A tryptophan on a β-strand was the most distinctive residue of this site on a bacterial DUF952 domain-containing protein. The surface around it was largely nonpolar and took in both ends of the target chain. The binder was a nanobody (VHH), and each candidate was made by swapping residues in the template, meaning the best design so far. All structures and changes in binding described here came from computation, and none was seen in an experiment.

Target sequence: MLIYKILRRPEWDALCAAGETAGAPVDLADGFIHFSTAAQVVETAAKHFATESDLVLVAVAIEPLGADLKWEVSRGGALFPHLYRRLRRADVVWDTALPLGLCGHIFPEALL

Starting nanobody: EVQLVESGGGLVQPGGSLTLSCAASGFTFTEYIDAWYRQAPGKKRELVAGILDEAHISYMDSVKGRFTISRDNAKNSVYLQMNSLRAEDTAVYYCARQNLSRVTSGPGLHWGQGTLVTVSS

Computed backbone of the complex, before any changes:
Amino acid sequence: MLIYKILRRPEWDALCAAGETAGAPVDLADGFIHFSTAAQVVETAAKHFATESDLVLVAVAIEPLGADLKWEVSRGGALFPHLYRRLRRADVVWDTALPLGLCGHIFPEALL
Amino acid sequence: EVQLVESGGGLVQPGGSLTLSCAASGFTFTEYIDAWYRQAPGKKRELVAGILDEAHISYMDSVKGRFTISRDNAKNSVYLQMNSLRAEDTAVYYCARQNLSRVTSGPGLHWGQGTLVTVSS
């Protein structure tokens, strides 16, 4: 099962250069890395990245994350996946550009 | 029609035990979390425990070591074993199922009707 992180291009480049990341500024402030499910990621983009271009959609499998992945209540009373360790480049299953179109960001068809 | 039906609530003395059950029916999506929430009078509904699979189980801090969530996929049922019950555990307990896949219509989070647990001498 895949979970998704939206990164800004500099954040993605830093992950690739260092091999790991503690996350975006909001993740550092909260003490865990925020992820979204396939059901949540389009709304996450709309709520938190609405006007931003040059984004990267990063897919991560949950199974290797084990106990470091916790499901915690957030937006709308729903559970969101939170990673309580650094994200490693090796954890990434795939990445793709997440371009900003006229009606929001353009997601891969599997997420639509 | 999707349904979640809770059972097993009741009156129990402090230190006692109860098992809550939740029968799920009519769901067609294959990626989901089952969870127990509770709501005490005058309080917000709060997560008690959630299960995606045996490797991904979460509990609220105040129930860790006392409550156990489990799932029987063959029976499409979710359970909450509650041990060492305290007065503060008194609440209506709700079963919930959260779809993890993209949904085109309807709610992604489904609720049961609730079952009352009262912990009192």
């Amino acid at each position: 099962m895949l979970i998704y992180k939206i990164l800004r291009r500099p954040e993605w480049d830093a992950l690739c250069a260092a091999g790991e990341t503690a996350g975006a500024p909001v993740d550092l402030a909260d003490g865990f890395i925020h992820f979204s499910t396939a059901a949540q990621v389009v709304e996450t983009a709309a709520k938190h990245f609405a006007t931003e271009s040059d984004l990267v959609l990063v897919a991560v499998a949950i199974e290797p994350l084990g106990a470091d992945l916790k499901w915690e209540v957030s937006r709308g009373g729903a559970l969101f996946p939170h990673l309580y360790r650094r994200l490693r480049r090796a954890d990434v299953v795939w990445d793709t550009a997440l371009p900003l179109g006229l009606c929001g960001h353009i997601f891969p068809e599997a997420l639509l | 029609e999707v349904q979640l039906v809770e059972s097993g609530g009741g009156l129990v003395q402090p230190g006692g035990s109860l098992t809550l059950s939740c029968a799920a029916s009519g769901f067609t999506f294959t990626e989901y979390i089952d969870a127990w929430y509770r709501q005490a009078p005058g309080k917000k509904r709060e997560l008690v425990a959630g299960i995606l699979d045996e490797a991904h189980i979460s509990y609220m801090d105040s129930v860790k070591g006392r409550f156990t969530i489990s799932r029987d996929n063959a029976k499409n049922s979710v359970y909450l074993q509650m041990n060492s019950l305290r007065a503060e555990d008194t609440a209506v307990y709700y079963c919930a199922r959260q779809n993890l896949s993209r949904v085109t219509s309807g709610p992604g989070l489904h609720w049961g009707q609730g079952t009352l647990v009262t912990v009192s001498s």

Residues were numbered sequentially along each chain, without an antibody scheme. At the start, the target's tryptophan, W71, lay against binder residues I33 in CDR1, L52 in CDR2 and L100 in CDR3. Target L79 met binder I33, L47 and Q98, while the binder's framework residue Y37 hydrogen-bonded to the backbone of target G77.

The first candidate combined L to P at position 52 with N to D at position 99, and it ranked worse. Proline still touched target W71, and CDR3 position 99 only grazed target A39 either way. Proline may have strained CDR2, or the new charge may have been unwelcome, but the two effects could not be separated.

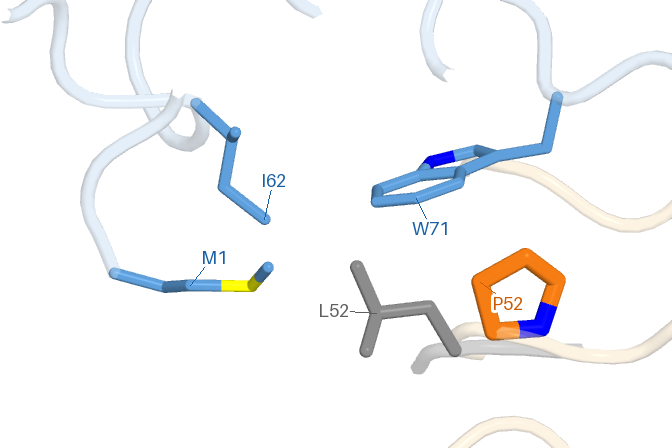
L to P at position 52 beside target M1, I62 and W71, with the old side chain in gray, the new one in orange and target residues in blue. Only one of the repeated predictions is pictured each time, with dashes for its possible hydrogen bonds; the description keeps to bonds found in a majority of the models.

Swapping S to Q at position 58 left predicted affinity about the same. Both residues hydrogen-bonded from CDR2 to the backbone of target W71. The longer glutamine also leaned on that tryptophan, to no evident benefit, so the starting design remained the template.

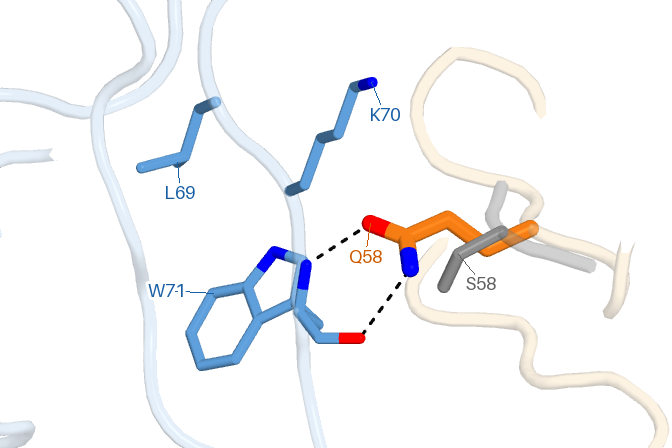
S to Q at position 58, with target L69, K70 and W71.

With Q to G at position 98 and L to M at position 100, computed binding went down sharply. In the template, binder Q98 rested on target A78 and L79 and hydrogen-bonded to the L79 backbone. Binder L100 lay against target M1 and W71 and shared a backbone hydrogen bond with target A39. The candidate could not be placed reliably on the target, so its new contacts were unknown.

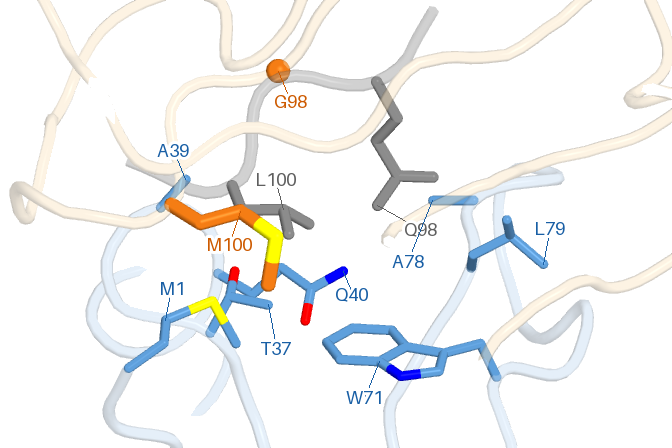
Q to G at position 98 and L to M at position 100, among target M1, T37, A39, Q40, W71, A78 and L79.

Made alone, Q to G at position 98 ranked far worse, again without a dependable bound structure. This swap was therefore enough for a large loss even with binder L100 intact. Glycine removed the side chain that had covered target A78 and L79, and it may also have loosened CDR3.

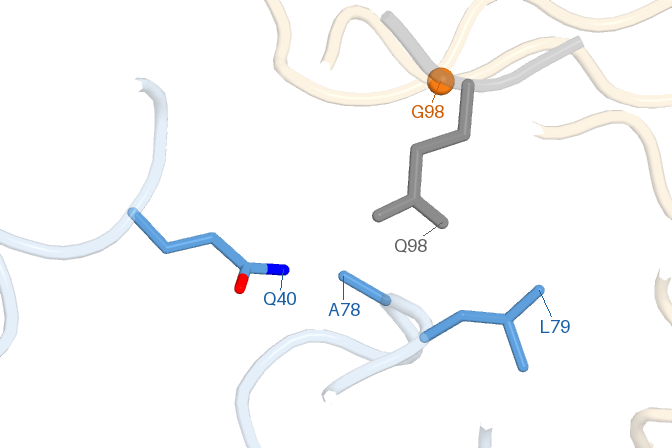
Q to G at position 98, near target Q40, A78 and L79.

A candidate carrying G to F at position 108 outperformed the template in silico. The CDR3 glycine had made no lasting contact, whereas phenylalanine settled against target A39, Q40 and A78. Small alanine side chains leave room for a ring, and covering them probably buried additional nonpolar surface. This candidate became the template.

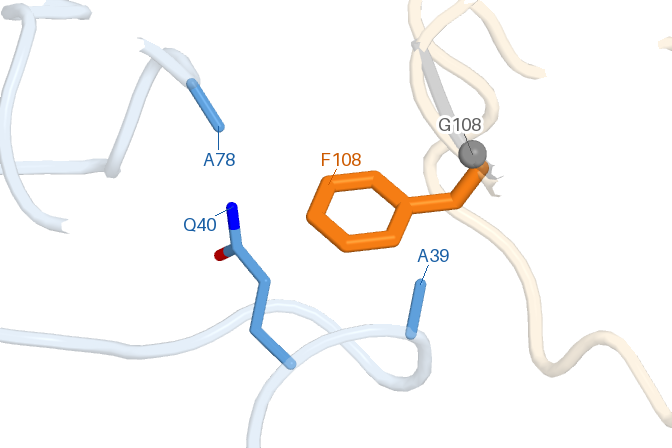
G to F at position 108, with target A39, Q40 and A78.

Next came L to V at position 52 with A to G at position 55, and predicted binding was weaker. Valine kept the contact with target W71, and G55 brushed target G66 where alanine had made no steady contact. Binder H56 also gained packing against target I62 and a hydrogen bond to its backbone. These gains did not explain the decline, which might have reflected a shorter side chain at 52 or a more flexible CDR2.

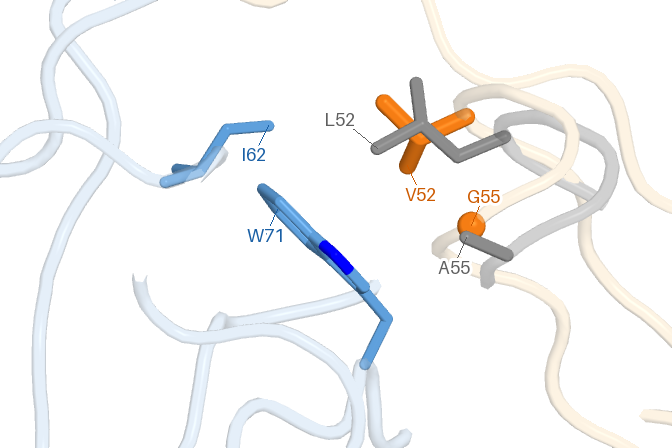
L to V at position 52 and A to G at position 55, with target I62 and W71.

Computed binding held roughly level after R to V at position 102. The CDR3 arginine had lain along target L111 and L112 and hydrogen-bonded to the L111 backbone. Valine gave up that bond, kept both leucines and added target A38, which suggested that the positive charge was dispensable. The template kept its arginine.

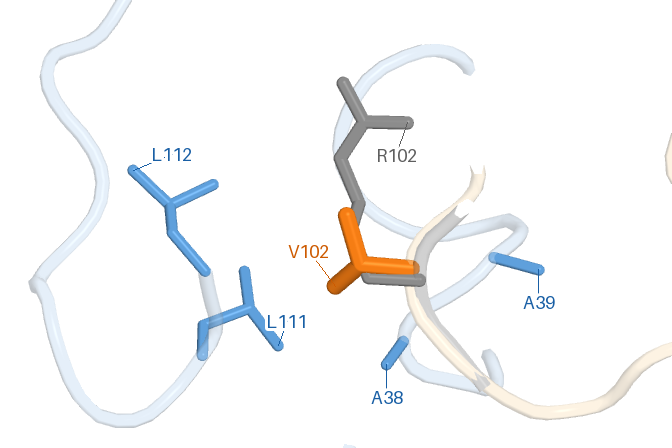
R to V at position 102, beside target A38, A39, L111 and L112.

Predicted affinity fell steeply with Q to A at position 98, and no trustworthy bound arrangement emerged. Alanine is much less flexible than glycine, so a loosened loop seemed insufficient to explain both results. More likely, neither small residue could replace glutamine's fit against target A78 and L79.

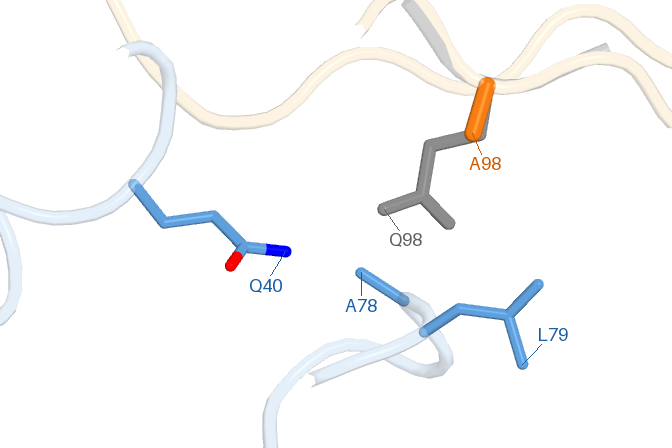
Q to A at position 98, near target Q40, A78 and L79.

The pairing of E to D at position 31 with F to R at position 108 ranked far worse. In CDR1, the shorter aspartate lost glutamate's contact with target M1. Arginine stayed against target A39, hydrogen-bonded to its backbone and formed a salt bridge with target E43, but gave up the ring's contacts with target Q40 and A78. Binder S58 also picked up a hydrogen bond to the target W71 backbone. The new polar contacts apparently did not repay the lost packing, although neither swap could be blamed alone.

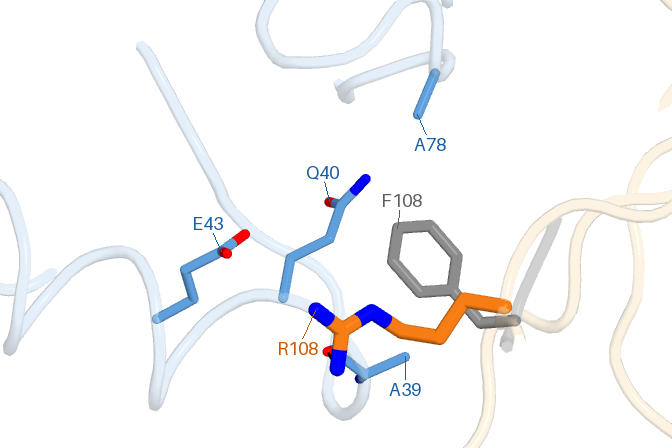
F to R at position 108, with target A39, Q40, E43 and A78.

When Q to E at position 98 accompanied S to I at position 101, predicted binding was much weaker. Glutamate preserved glutamine's contacts and added a hydrogen bond to target Q40, while either residue at 101 only skimmed target A38 and A39. The contacts thus offered no explanation. Partly burying a charge is costly because it must shed water, but the isoleucine could also have disturbed CDR3.

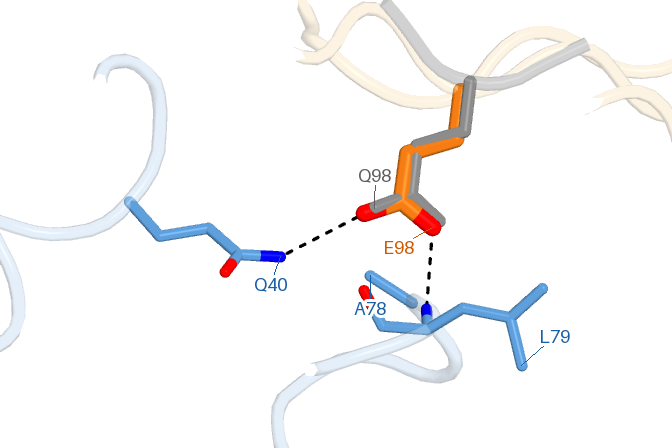
Q to E at position 98, beside target Q40, A78 and L79.

Another candidate joined L to F at position 52 with R to V at position 102, and predicted affinity rose. Leucine had touched only target W71, whereas phenylalanine spanned target M1, I62 and W71, a nonpolar cluster well suited to an aromatic ring. Valine again kept target L111 and L112 while losing arginine's hydrogen bond. Because the valine swap alone had been neutral on the same template, the gain most likely came from F52. Both swaps were carried forward alongside F108.

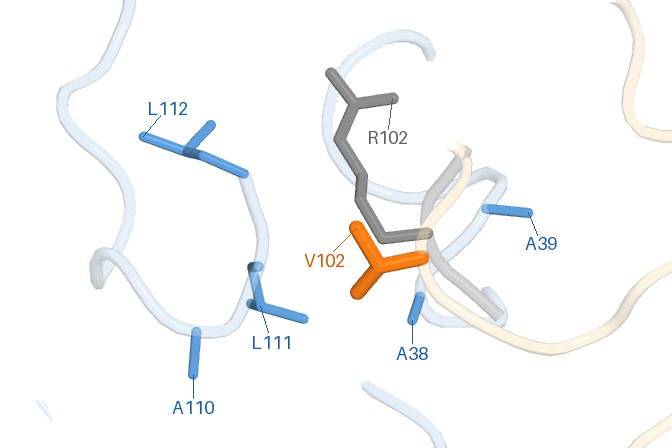
R to V at position 102, among target A38, A39, A110, L111 and L112.

Changing F to M at position 52 sent computed binding far down. Methionine reached the same target residues, M1, I62 and W71, although binder H56 lost a hydrogen bond to the backbone of target G66. Having the same neighbors did not guarantee the same fit: a flat, rigid ring probably filled this space and supported CDR2 better than a flexible chain.

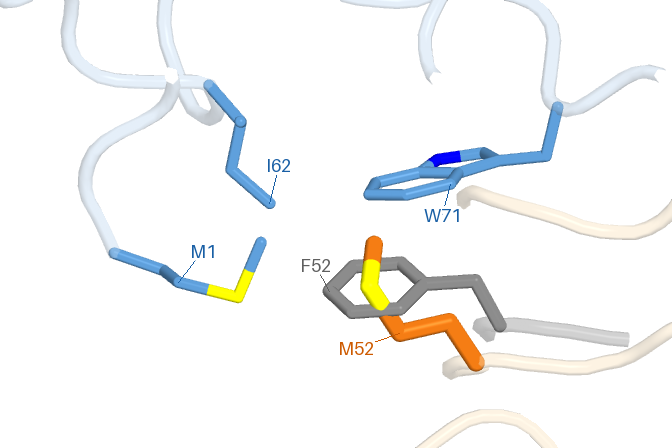
F to M at position 52, with target M1, I62 and W71.

The candidate with L to Y at position 109 underperformed in silico by a wide margin. This CDR3 leucine had rested on target A78, and with tyrosine the complex could not be modelled with confidence. The larger, hydroxyl-bearing ring may have lacked room, but there was no reliable structure to confirm that.

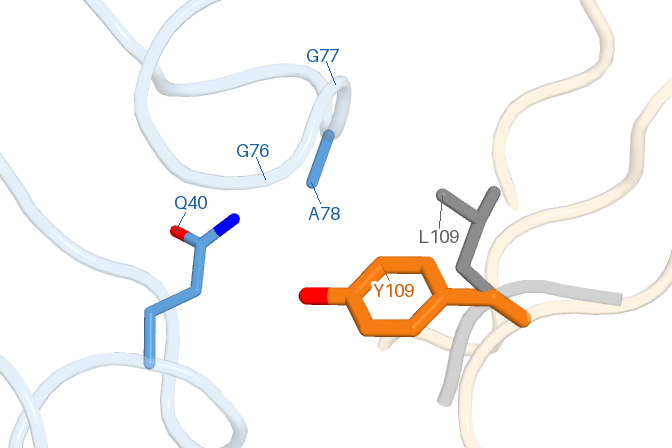
L to Y at position 109, near target Q40, G76, G77 and A78.

After V to T at position 102, predicted affinity fell a long way. Threonine kept target L111, hydrogen-bonded to its backbone and touched target A38, but lost target L112. It resembles valine in shape, with a hydroxyl replacing a methyl. Since arginine and valine had both reached L112 and ranked alike, nonpolar contact with that leucine plausibly mattered more than the hydrogen bond.

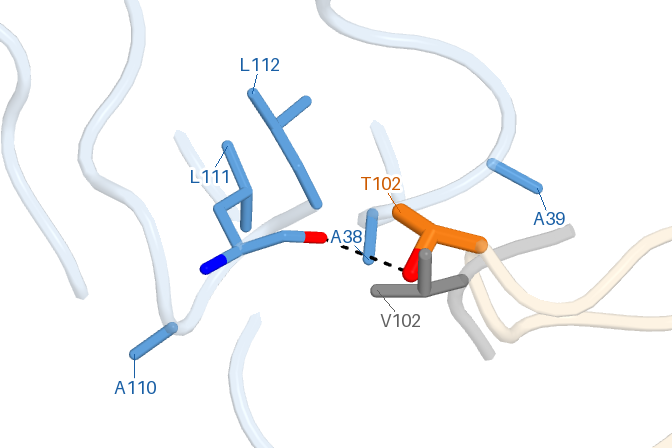
V to T at position 102, among target A38, A39, A110, L111 and L112.

Together, L to N at position 100 and V to T at position 103 made predicted binding far weaker. In this template, binder L100 sat against target M1, T37 and W71, and binder V103 lightly touched target A39. The candidate had no convincing placement on the target. Both swaps added polarity, and the more extensively packed leucine seemed the likelier source of the loss, though it was not tested alone.

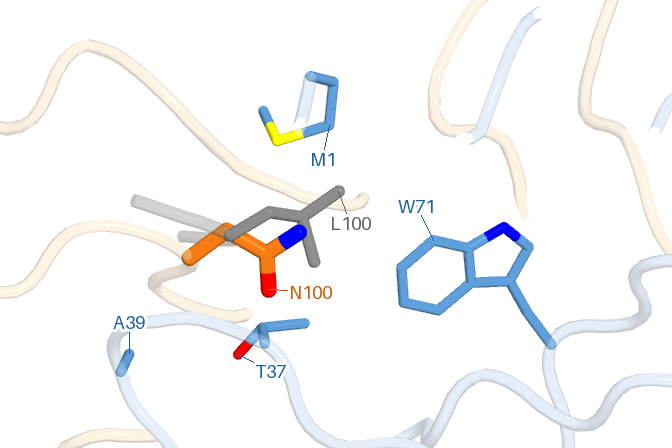
L to N at position 100, with target M1, T37, A39 and W71.

A candidate bearing H to Y at position 56 and V to F at position 102 ranked far worse. The CDR2 histidine had touched target G66 and L69 and hydrogen-bonded to the G66 backbone. Tyrosine instead met target I62 and W71 and bonded to the I62 backbone, while binder F52 lost its contact with W71. Binder F102 kept target L111 and L112 and added A38 and V42. Tyrosine may have displaced F52 from the tryptophan, but crowding at 102 could not be excluded.

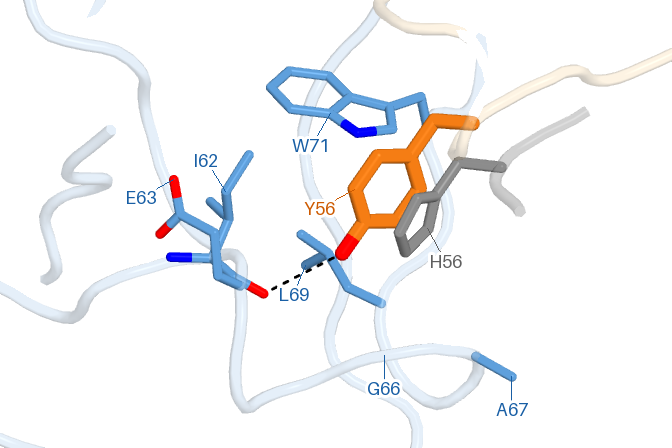
H to Y at position 56, beside target I62, E63, G66, A67, L69 and W71.

With S to T at position 58, computed binding went up. Serine had hydrogen-bonded to the backbone of target W71, whereas threonine made only glancing contact with target W71 and L79, so the contacts did not account for the gain. Threonine favors β-strand conformations and might have steadied this stretch of the binder. The swap entered the template.

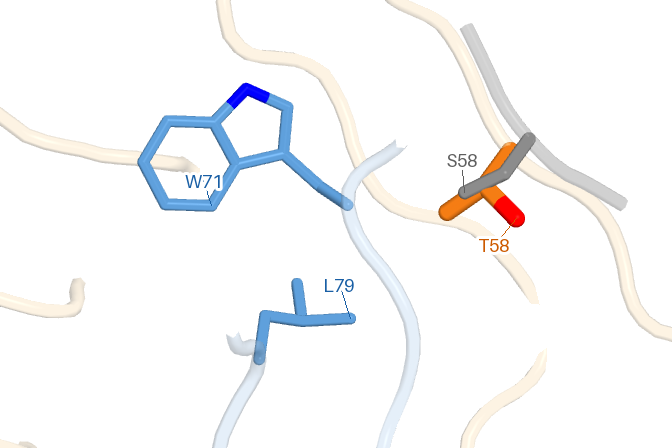
S to T at position 58, with target W71 and L79.

Combining F to I at position 52 with L to M at position 100 left predicted binding much weaker. Isoleucine held target M1 and W71 but no longer reached I62. Methionine retained leucine's partners and added backbone hydrogen bonds with target A38 and A39. Elsewhere, binder H56 traded its bond to target G66 for packing on I62, binder V102 gained target A38, and binder V103 lost target A39. Losing the ring was a plausible cause, in line with the other results at 52, though the methionine may have contributed.

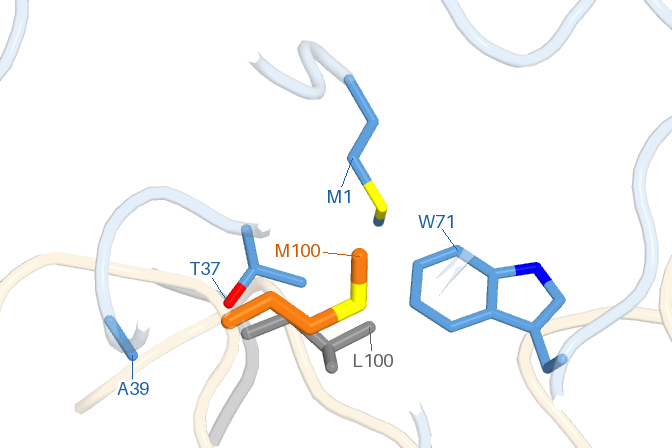
L to M at position 100, near target M1, T37, A39 and W71.

The best design overall carried L to F at position 52, S to T at position 58, R to V at position 102 and G to F at position 108. It ranked far better than the starting nanobody, and its interface was predicted with confidence.

Final nanobody: EVQLVESGGGLVQPGGSLTLSCAASGFTFTEYIDAWYRQAPGKKRELVAGIFDEAHITYMDSVKGRFTISRDNAKNSVYLQMNSLRAEDTAVYYCARQNLSVVTSGPFLHWGQGTLVTVSS

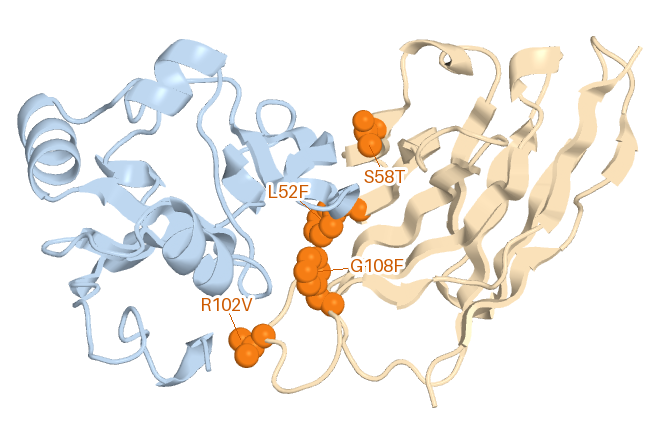
The whole final complex, with the target in pale blue, the binder in pale orange and the side chains that differ from the start as orange spheres.

Against this target, the predictions favored close nonpolar packing supported by hydrogen bonds to the target backbone. They preferred phenylalanine at binder position 52, against target M1, I62 and W71, and at position 108, over target A39, Q40 and A78. They also favored keeping glutamine at 98 against target A78 and L79, and leucine at 109 beside A78. Leucine at 100 appeared worth preserving, although it was only ever changed in pairs. Position 102 accepted valine or arginine against target L111 and L112, and position 58 did best with threonine. Binder I33, Y37 and L47 also formed part of the interface but went untested.

The predictions disfavored a small residue at 98, methionine in place of the ring at 52, threonine at 102 and tyrosine at 109. Paired swaps gave less certain warnings against charge at 98 or 108, a polar residue at 100, and added bulk at 56 and 102. Extra hydrogen bonds, and even a salt bridge, appeared in candidates with weaker predicted binding, so they were a poor reason to give up a well-fitted nonpolar side chain.